# Fitting a minibinder to a TfoX/Sxy family protein

The surface this binder covers, on a TfoX/Sxy family protein from Chloroflexota, is made of strands and loops bearing methionines, aromatic rings and charged side chains. The binder has 64 residues in three helices.

Target: MAWEKPSQELIDALEAVTPPPPVERRKMFGMPACFVNGYMFAGVFGHTIMLRLPEAEREKLLRNGGEPFAPMGRTMREYVCPPPSLVADRAKLRPWIKKAQAYAESLPPKQPKPRKGVAASRKPPRP

Starting binder: MSEKEFLFWKRFIEDGMEELNEGYLSRSDMKDLLEILAYMYARGNSKIKYMAALLYRKIKKELQ

The two are predicted to dock like this:
């Protein structure tokens, strides 16, 4: 799938269903995305949302009108795009966001590499 | 390639490089990205080819 600029409505829809901390919001591919445990589990891409889910849950969505997440036509195998009817309905989307979060939390913890500016945090601040 | 497509592909590779350097890409993501980057290399203009090749090489090194 080729990327196109998402509508503000789609961006707002992801925001509305984004869970609270410890979920972190980051940009991925220039678009809003949700991370937990060091893993991306949800994000906006083009005209839709992608979710990282276990295989059984991905297959459920695919059977019900979802599509593989395939930027530039190449599948990223752990992800799926829900059907448009789910993406358009925040109440129905929210349980799937929760499943994606739980899946990412169940994976072995990933430790992100130190961020730039880490040197400033090595010392306690002194007024 | 359209200007919009170029800007998106450029952003995609730049963000991929940042996520790799920060440790946010799983090994599965890295393997899938190699195929995406090969596609982008084949289809991109000279700037995209250069950027895709750089990220491709860094991912290959990380997966060793």

All structures and binding effects here are computed, not measured, and may be mistaken. Each mutant is made from the best design so far and compared with it. Residues are the binder's unless marked as the target's.

## 1. Positions 8, 12, 39 and 62

Problem: What follows from methionine in place of Phe8, tryptophan in place of Phe12, phenylalanine in place of Tyr39 and glutamine in place of Glu62? The old rings all touch target Met72, and Glu62 pairs with target Lys113.

Solution: Predicted binding is far weaker, with no reliable pose. No single edit can be blamed.

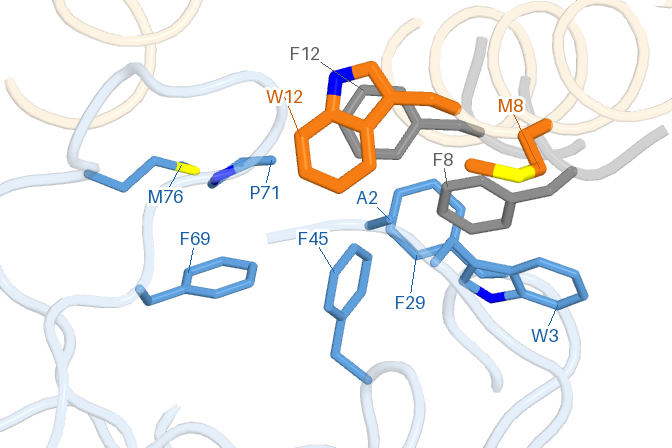
Methionine at 8 and tryptophan at 12 near target Trp3, Phe29 and Phe45, with old side chains gray, new ones orange and target residues blue. Each close-up shows one of several predicted models, with close polar atoms joined by dashes; only those that persist from model to model count as bonds in the text.

## 2. Position 40

Problem: Met40 rests against target Met72. How does glycine in its place fare?

Solution: The calculation disfavors it and yields no trustworthy pose. Glycine probably costs both hydrophobic contact and helix stability.

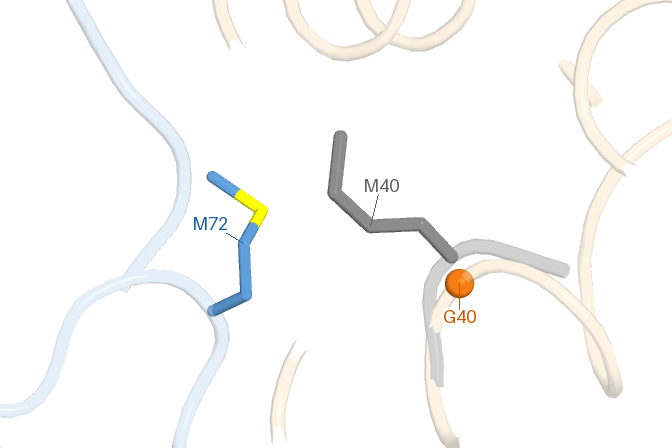
Glycine in place of Met40, beside target Met72.

## 3. Position 32

Problem: Asp32 touches target Met76 and holds target Arg77 by a salt bridge and a backbone hydrogen bond. What does lysine in its place do?

Solution: The mutant is predicted to bind far more weakly, and its placement is uncertain. Lysine likely turns attraction to the arginine into repulsion.

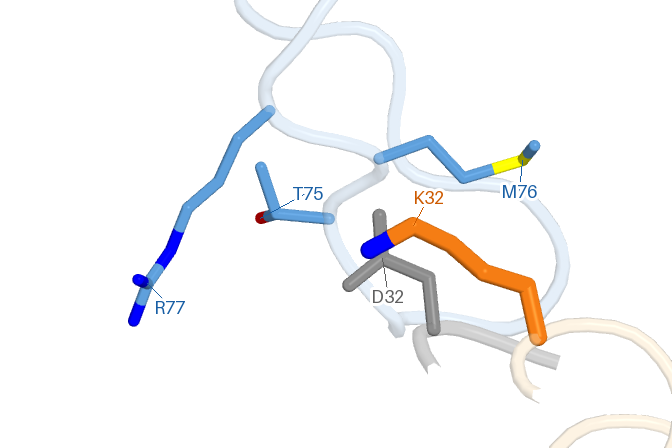
Lysine in place of Asp32, near target Met76 and Arg77.

## 4. Positions 15, 25, 28 and 32

Problem: What about tryptophan in place of Asp15, glutamine in place of Leu25, proline in place of Ser28 and tyrosine in place of Asp32? The old residues contact target Phe29 and Gly30, Lys110, Glu78, and Arg77, respectively.

Solution: The predicted effect is strongly negative, and no dependable pose emerges. Crowding at 15, a helix proline or the lost charge at 32 could each contribute.

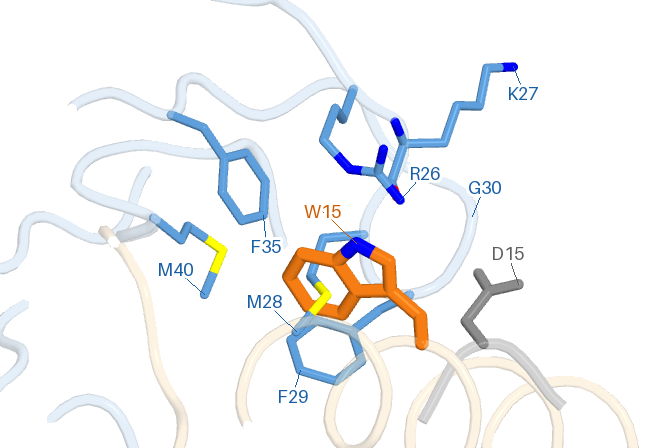
Tryptophan in place of Asp15, laid onto the earlier pose near target Phe29 and Gly30.

## 5. Position 39

Problem: Tyr39, in the second helix, lies against target Met72 and Arg74. What changes with glutamate in its place?

Solution: Predicted binding is stronger, and the edit is kept. Glu39 still touches target Met72 and adds a salt bridge to target Arg74, the likely source of the gain, although contacts also shift elsewhere.

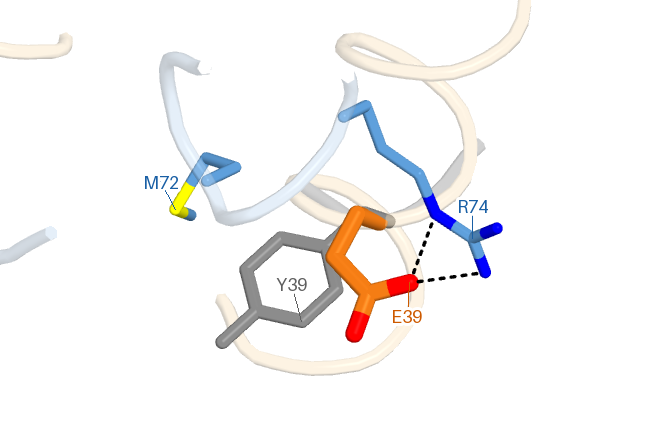
Glutamate in place of Tyr39, with target Met72 and Arg74.

## 6. Position 40

Problem: With Glu39 present, what is the effect of glycine in place of Met40, which still touches target Met72?

Solution: It is again predicted to be deleterious. Gly40 makes no lasting contact, and Trp9 and Ile36 leave target Pro71, suggesting that the methionine supports nearby packing.

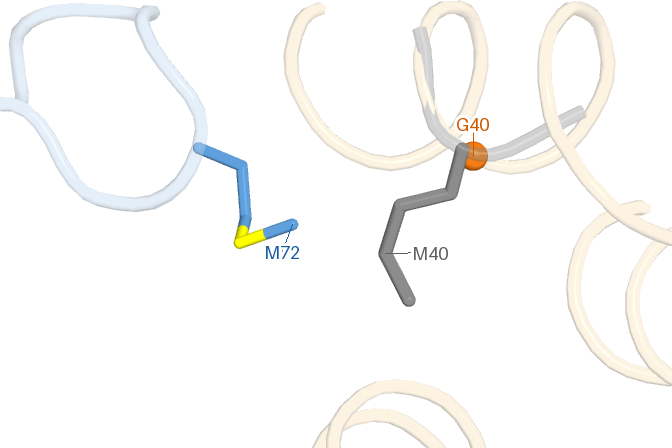
Glycine in place of Met40, next to target Met72.

## 7. Positions 8, 12 and 19

Problem: What comes of glutamate in place of Phe8, histidine in place of Phe12 and alanine in place of Glu19? Both rings meet target Phe45, and Glu19 touches target Met28.

Solution: Predicted binding is much weaker, with no convincing pose. Polar side chains may suit this aromatic patch poorly, but the edits cannot be separated.

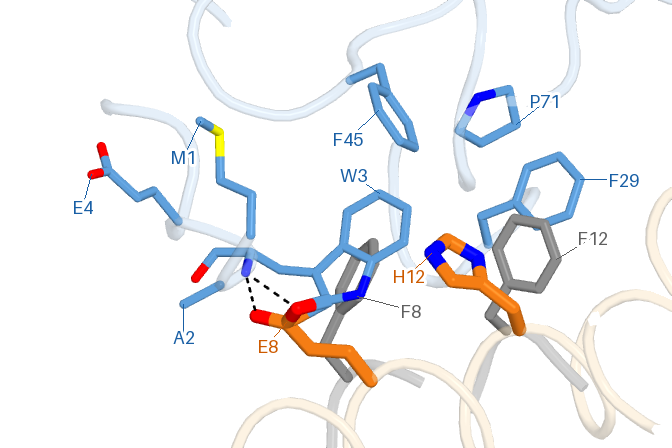
Glutamate at 8 and histidine at 12, near target Trp3, Phe29 and Phe45.

## 8. Positions 19, 21, 24 and 39

Problem: How does a mutant fare with tyrosine in place of Glu19, tryptophan in place of Asn21, isoleucine in place of Tyr24 and tryptophan in place of Glu39? The old residues respectively touch target Met28, graze Lys113, cover Arg26 and Phe35, and pair with Arg74.

Solution: It is strongly disfavored by the calculation, which cannot place it reliably. Losing the pairing with target Arg74 is one plausible cause.

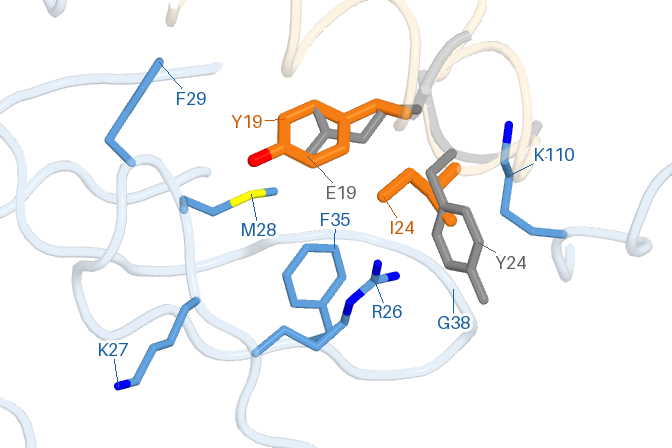
Tyrosine at 19 and isoleucine at 24, near target Arg26, Met28 and Phe35.

## 9. Position 12

Problem: Phe12 sits against target Phe29, Phe45 and Pro71. What does tyrosine in its place do?

Solution: The mutant is predicted to bind more weakly. Tyr12 keeps both aromatic partners but loses the proline, perhaps because its hydroxyl fits this nonpolar spot badly.

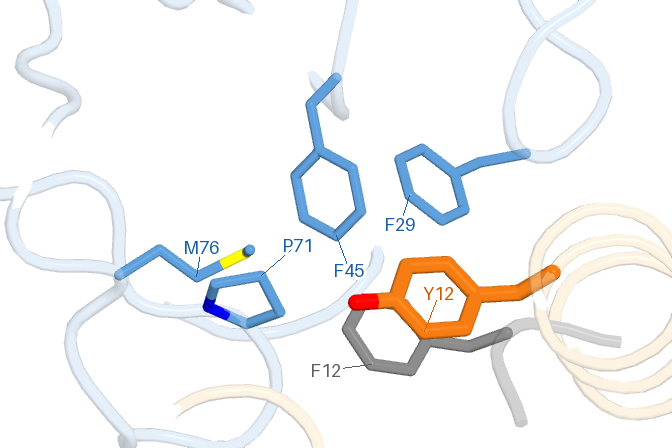
Tyrosine in place of Phe12, among target Phe29, Phe45 and Pro71.

## 10. Position 8

Problem: Phe8 contacts target Trp3, Met31 and Phe45. What happens with methionine in its place?

Solution: The predicted effect is positive, so the edit stays. Met8 lies along target Trp3, Glu4 and Lys5, while Phe12 and Met40 now reach that tryptophan too. A flexible side chain may let the cluster settle together.

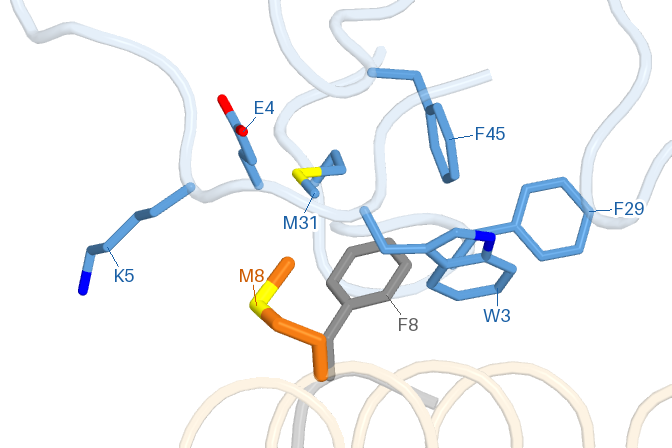
Methionine in place of Phe8, with target Trp3, Glu4 and Lys5.

## 11. Positions 22, 24 and 29

Problem: What results from arginine in place of Glu22, phenylalanine in place of Tyr24 and lysine in place of Asp29? Glu22 and Tyr24 contact target Arg26, and Asp29 pairs with target Arg52.

Solution: Predicted binding is far weaker. Both acids' salt bridges vanish, and Phe24 leaves target Arg26 and Phe35. Reversing charges beside arginines is the likeliest explanation.

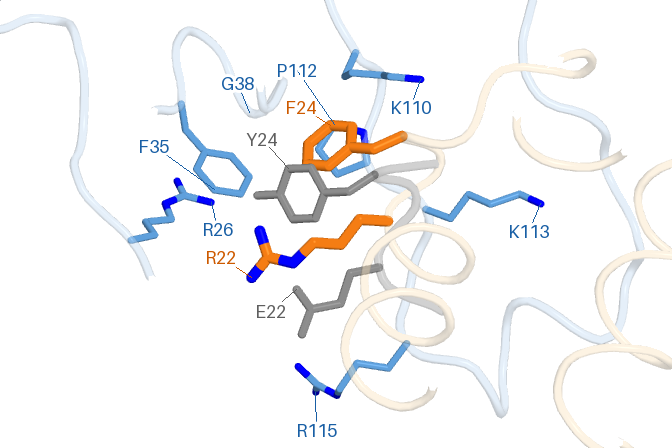
Arginine at 22 and phenylalanine at 24, near target Arg26, Phe35 and Lys113.

## 12. Positions 11, 15 and 35

Problem: What about lysine in place of Arg11, serine in place of Asp15 and aspartate in place of Glu35? Arg11 grazes target Gly30, Asp15 hydrogen-bonds to its backbone, and Glu35 pairs with target Arg74.

Solution: The mutant is predicted to bind more tightly, and all three edits are kept. Lys11 rests on target Gly30, Ser15 bonds to the backbone of target Phe29 and Gly30, and Asp35 retains contact without its salt bridge. A closer fit to that loop may outweigh the loss.

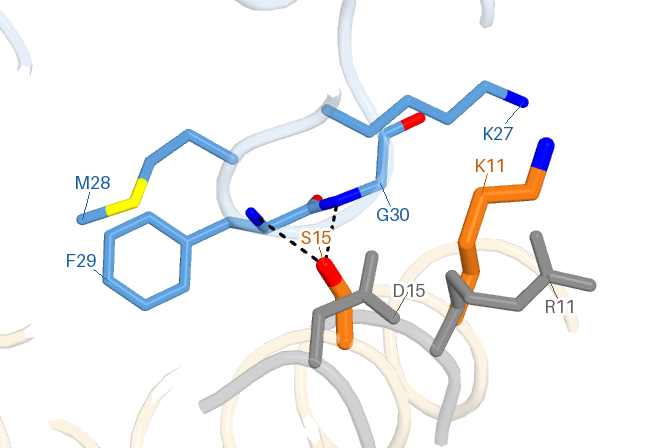
Lysine at 11 and serine at 15, beside target Phe29 and Gly30.

## 13. Position 22

Problem: Glu22 now only brushes target Pro112. What does isoleucine in its place do?

Solution: It is predicted to be highly deleterious. The binder adopts a different pose, with Ile22 making no stable contact. So faint an original contact does not explain the loss.

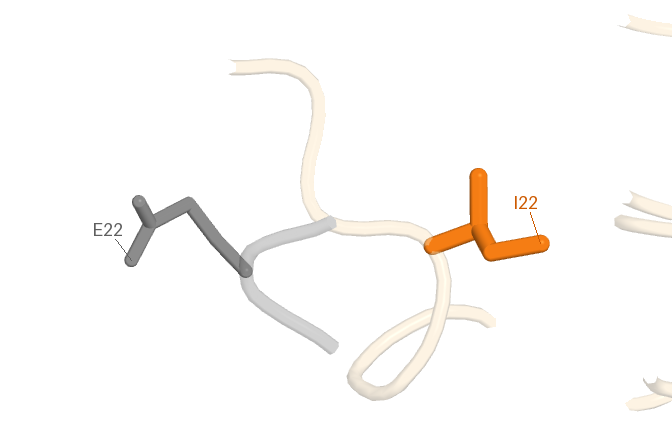
Isoleucine in place of Glu22, with the old binder laid onto the new pose and no target residue near enough to draw.

## 14. Positions 16, 26, 28 and 54

Problem: What follows from serine in place of Gly16, aspartate in place of Ser26, threonine in place of Ser28 and lysine in place of Leu54? Ser26 skims target Arg52 and Lys110, Ser28 touches target Glu78, and the others lack steady contacts.

Solution: The calculation favors this mutant, and its edits carry forward. Asp26 meets target Tyr39 and pairs with target Arg52, Thr28 touches target Arg77, Ser16 grazes target Met28 and Phe29, and Lys54 stays clear. The new salt bridge may help, though no mutant isolates it.

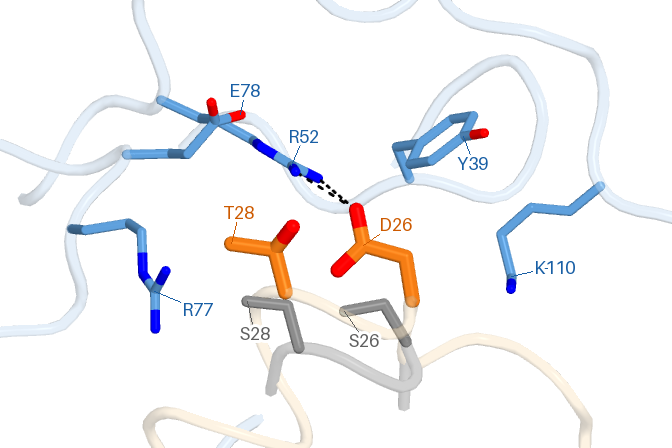
Aspartate at 26 and threonine at 28, near target Tyr39, Arg52 and Arg77.

## 15. Position 39

Problem: Glu39 touches target Met72 and pairs with target Arg74. How does tryptophan in its place fare?

Solution: Predicted binding is much weaker. Trp39 touches both residues but cannot form the salt bridge, and Asp29 loses its own to target Arg52. As with tyrosine, a ring seems a poor substitute for charge.

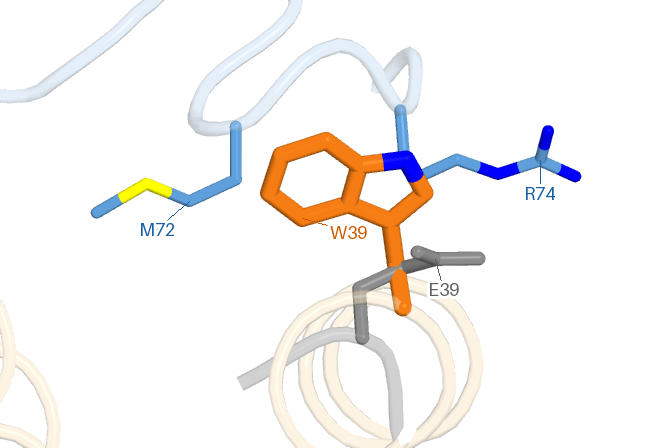
Tryptophan in place of Glu39, with target Met72 and Arg74.

## 16. Position 35

Problem: Asp35 leans on target Arg74. What does asparagine in its place do?

Solution: The edit is predicted to be neutral and is not kept. Asn35 makes the same contact, so charge apparently matters little here.

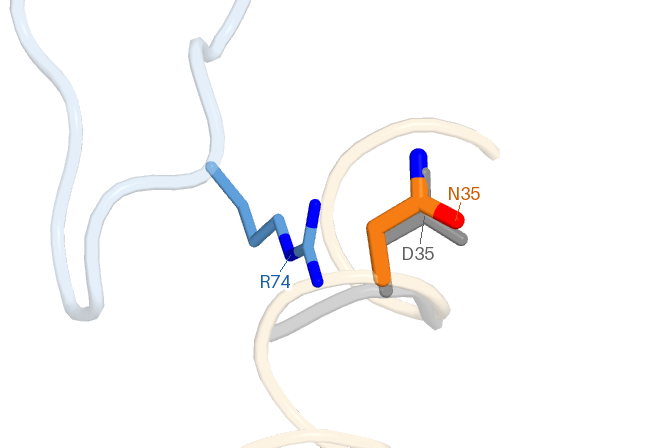
Asparagine in place of Asp35, beside target Arg74.

## What this target wants

The best design combines the edits of mutants 5, 10, 12 and 14, and is predicted to bind far more tightly than the start.

Final binder: MSEKEFLMWKKFIESSMEELNEGYLDRTDMKDLLDILAEMYARGNSKIKYMAAKLYRKIKKELQ

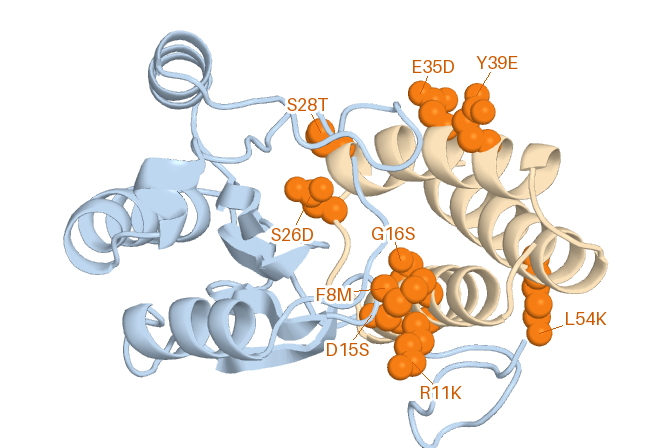
The final complex, with the target pale blue, the binder pale orange and side chains that differ from the start as orange spheres.

The predictions favor a hydrophobic center: flexible Met8, nonpolar Phe12 and Met40 around target Trp3, with Trp9 and Ile36 on target Met72. Around it they favor acids facing arginines, with Glu39 on target Arg74 and Asp32 on target Arg77 best supported. Asp26 and Asp29 on target Arg52, Glu19 and Tyr24 on target Arg26, and small, polar Ser15 against the target backbone complete the modelled interface, though none is tested alone.

Position 35 accepts an acid or an amide. The calculations disfavor lysine at 32, rings at 39, glycine at 40, tyrosine at 12 and isoleucine at 22.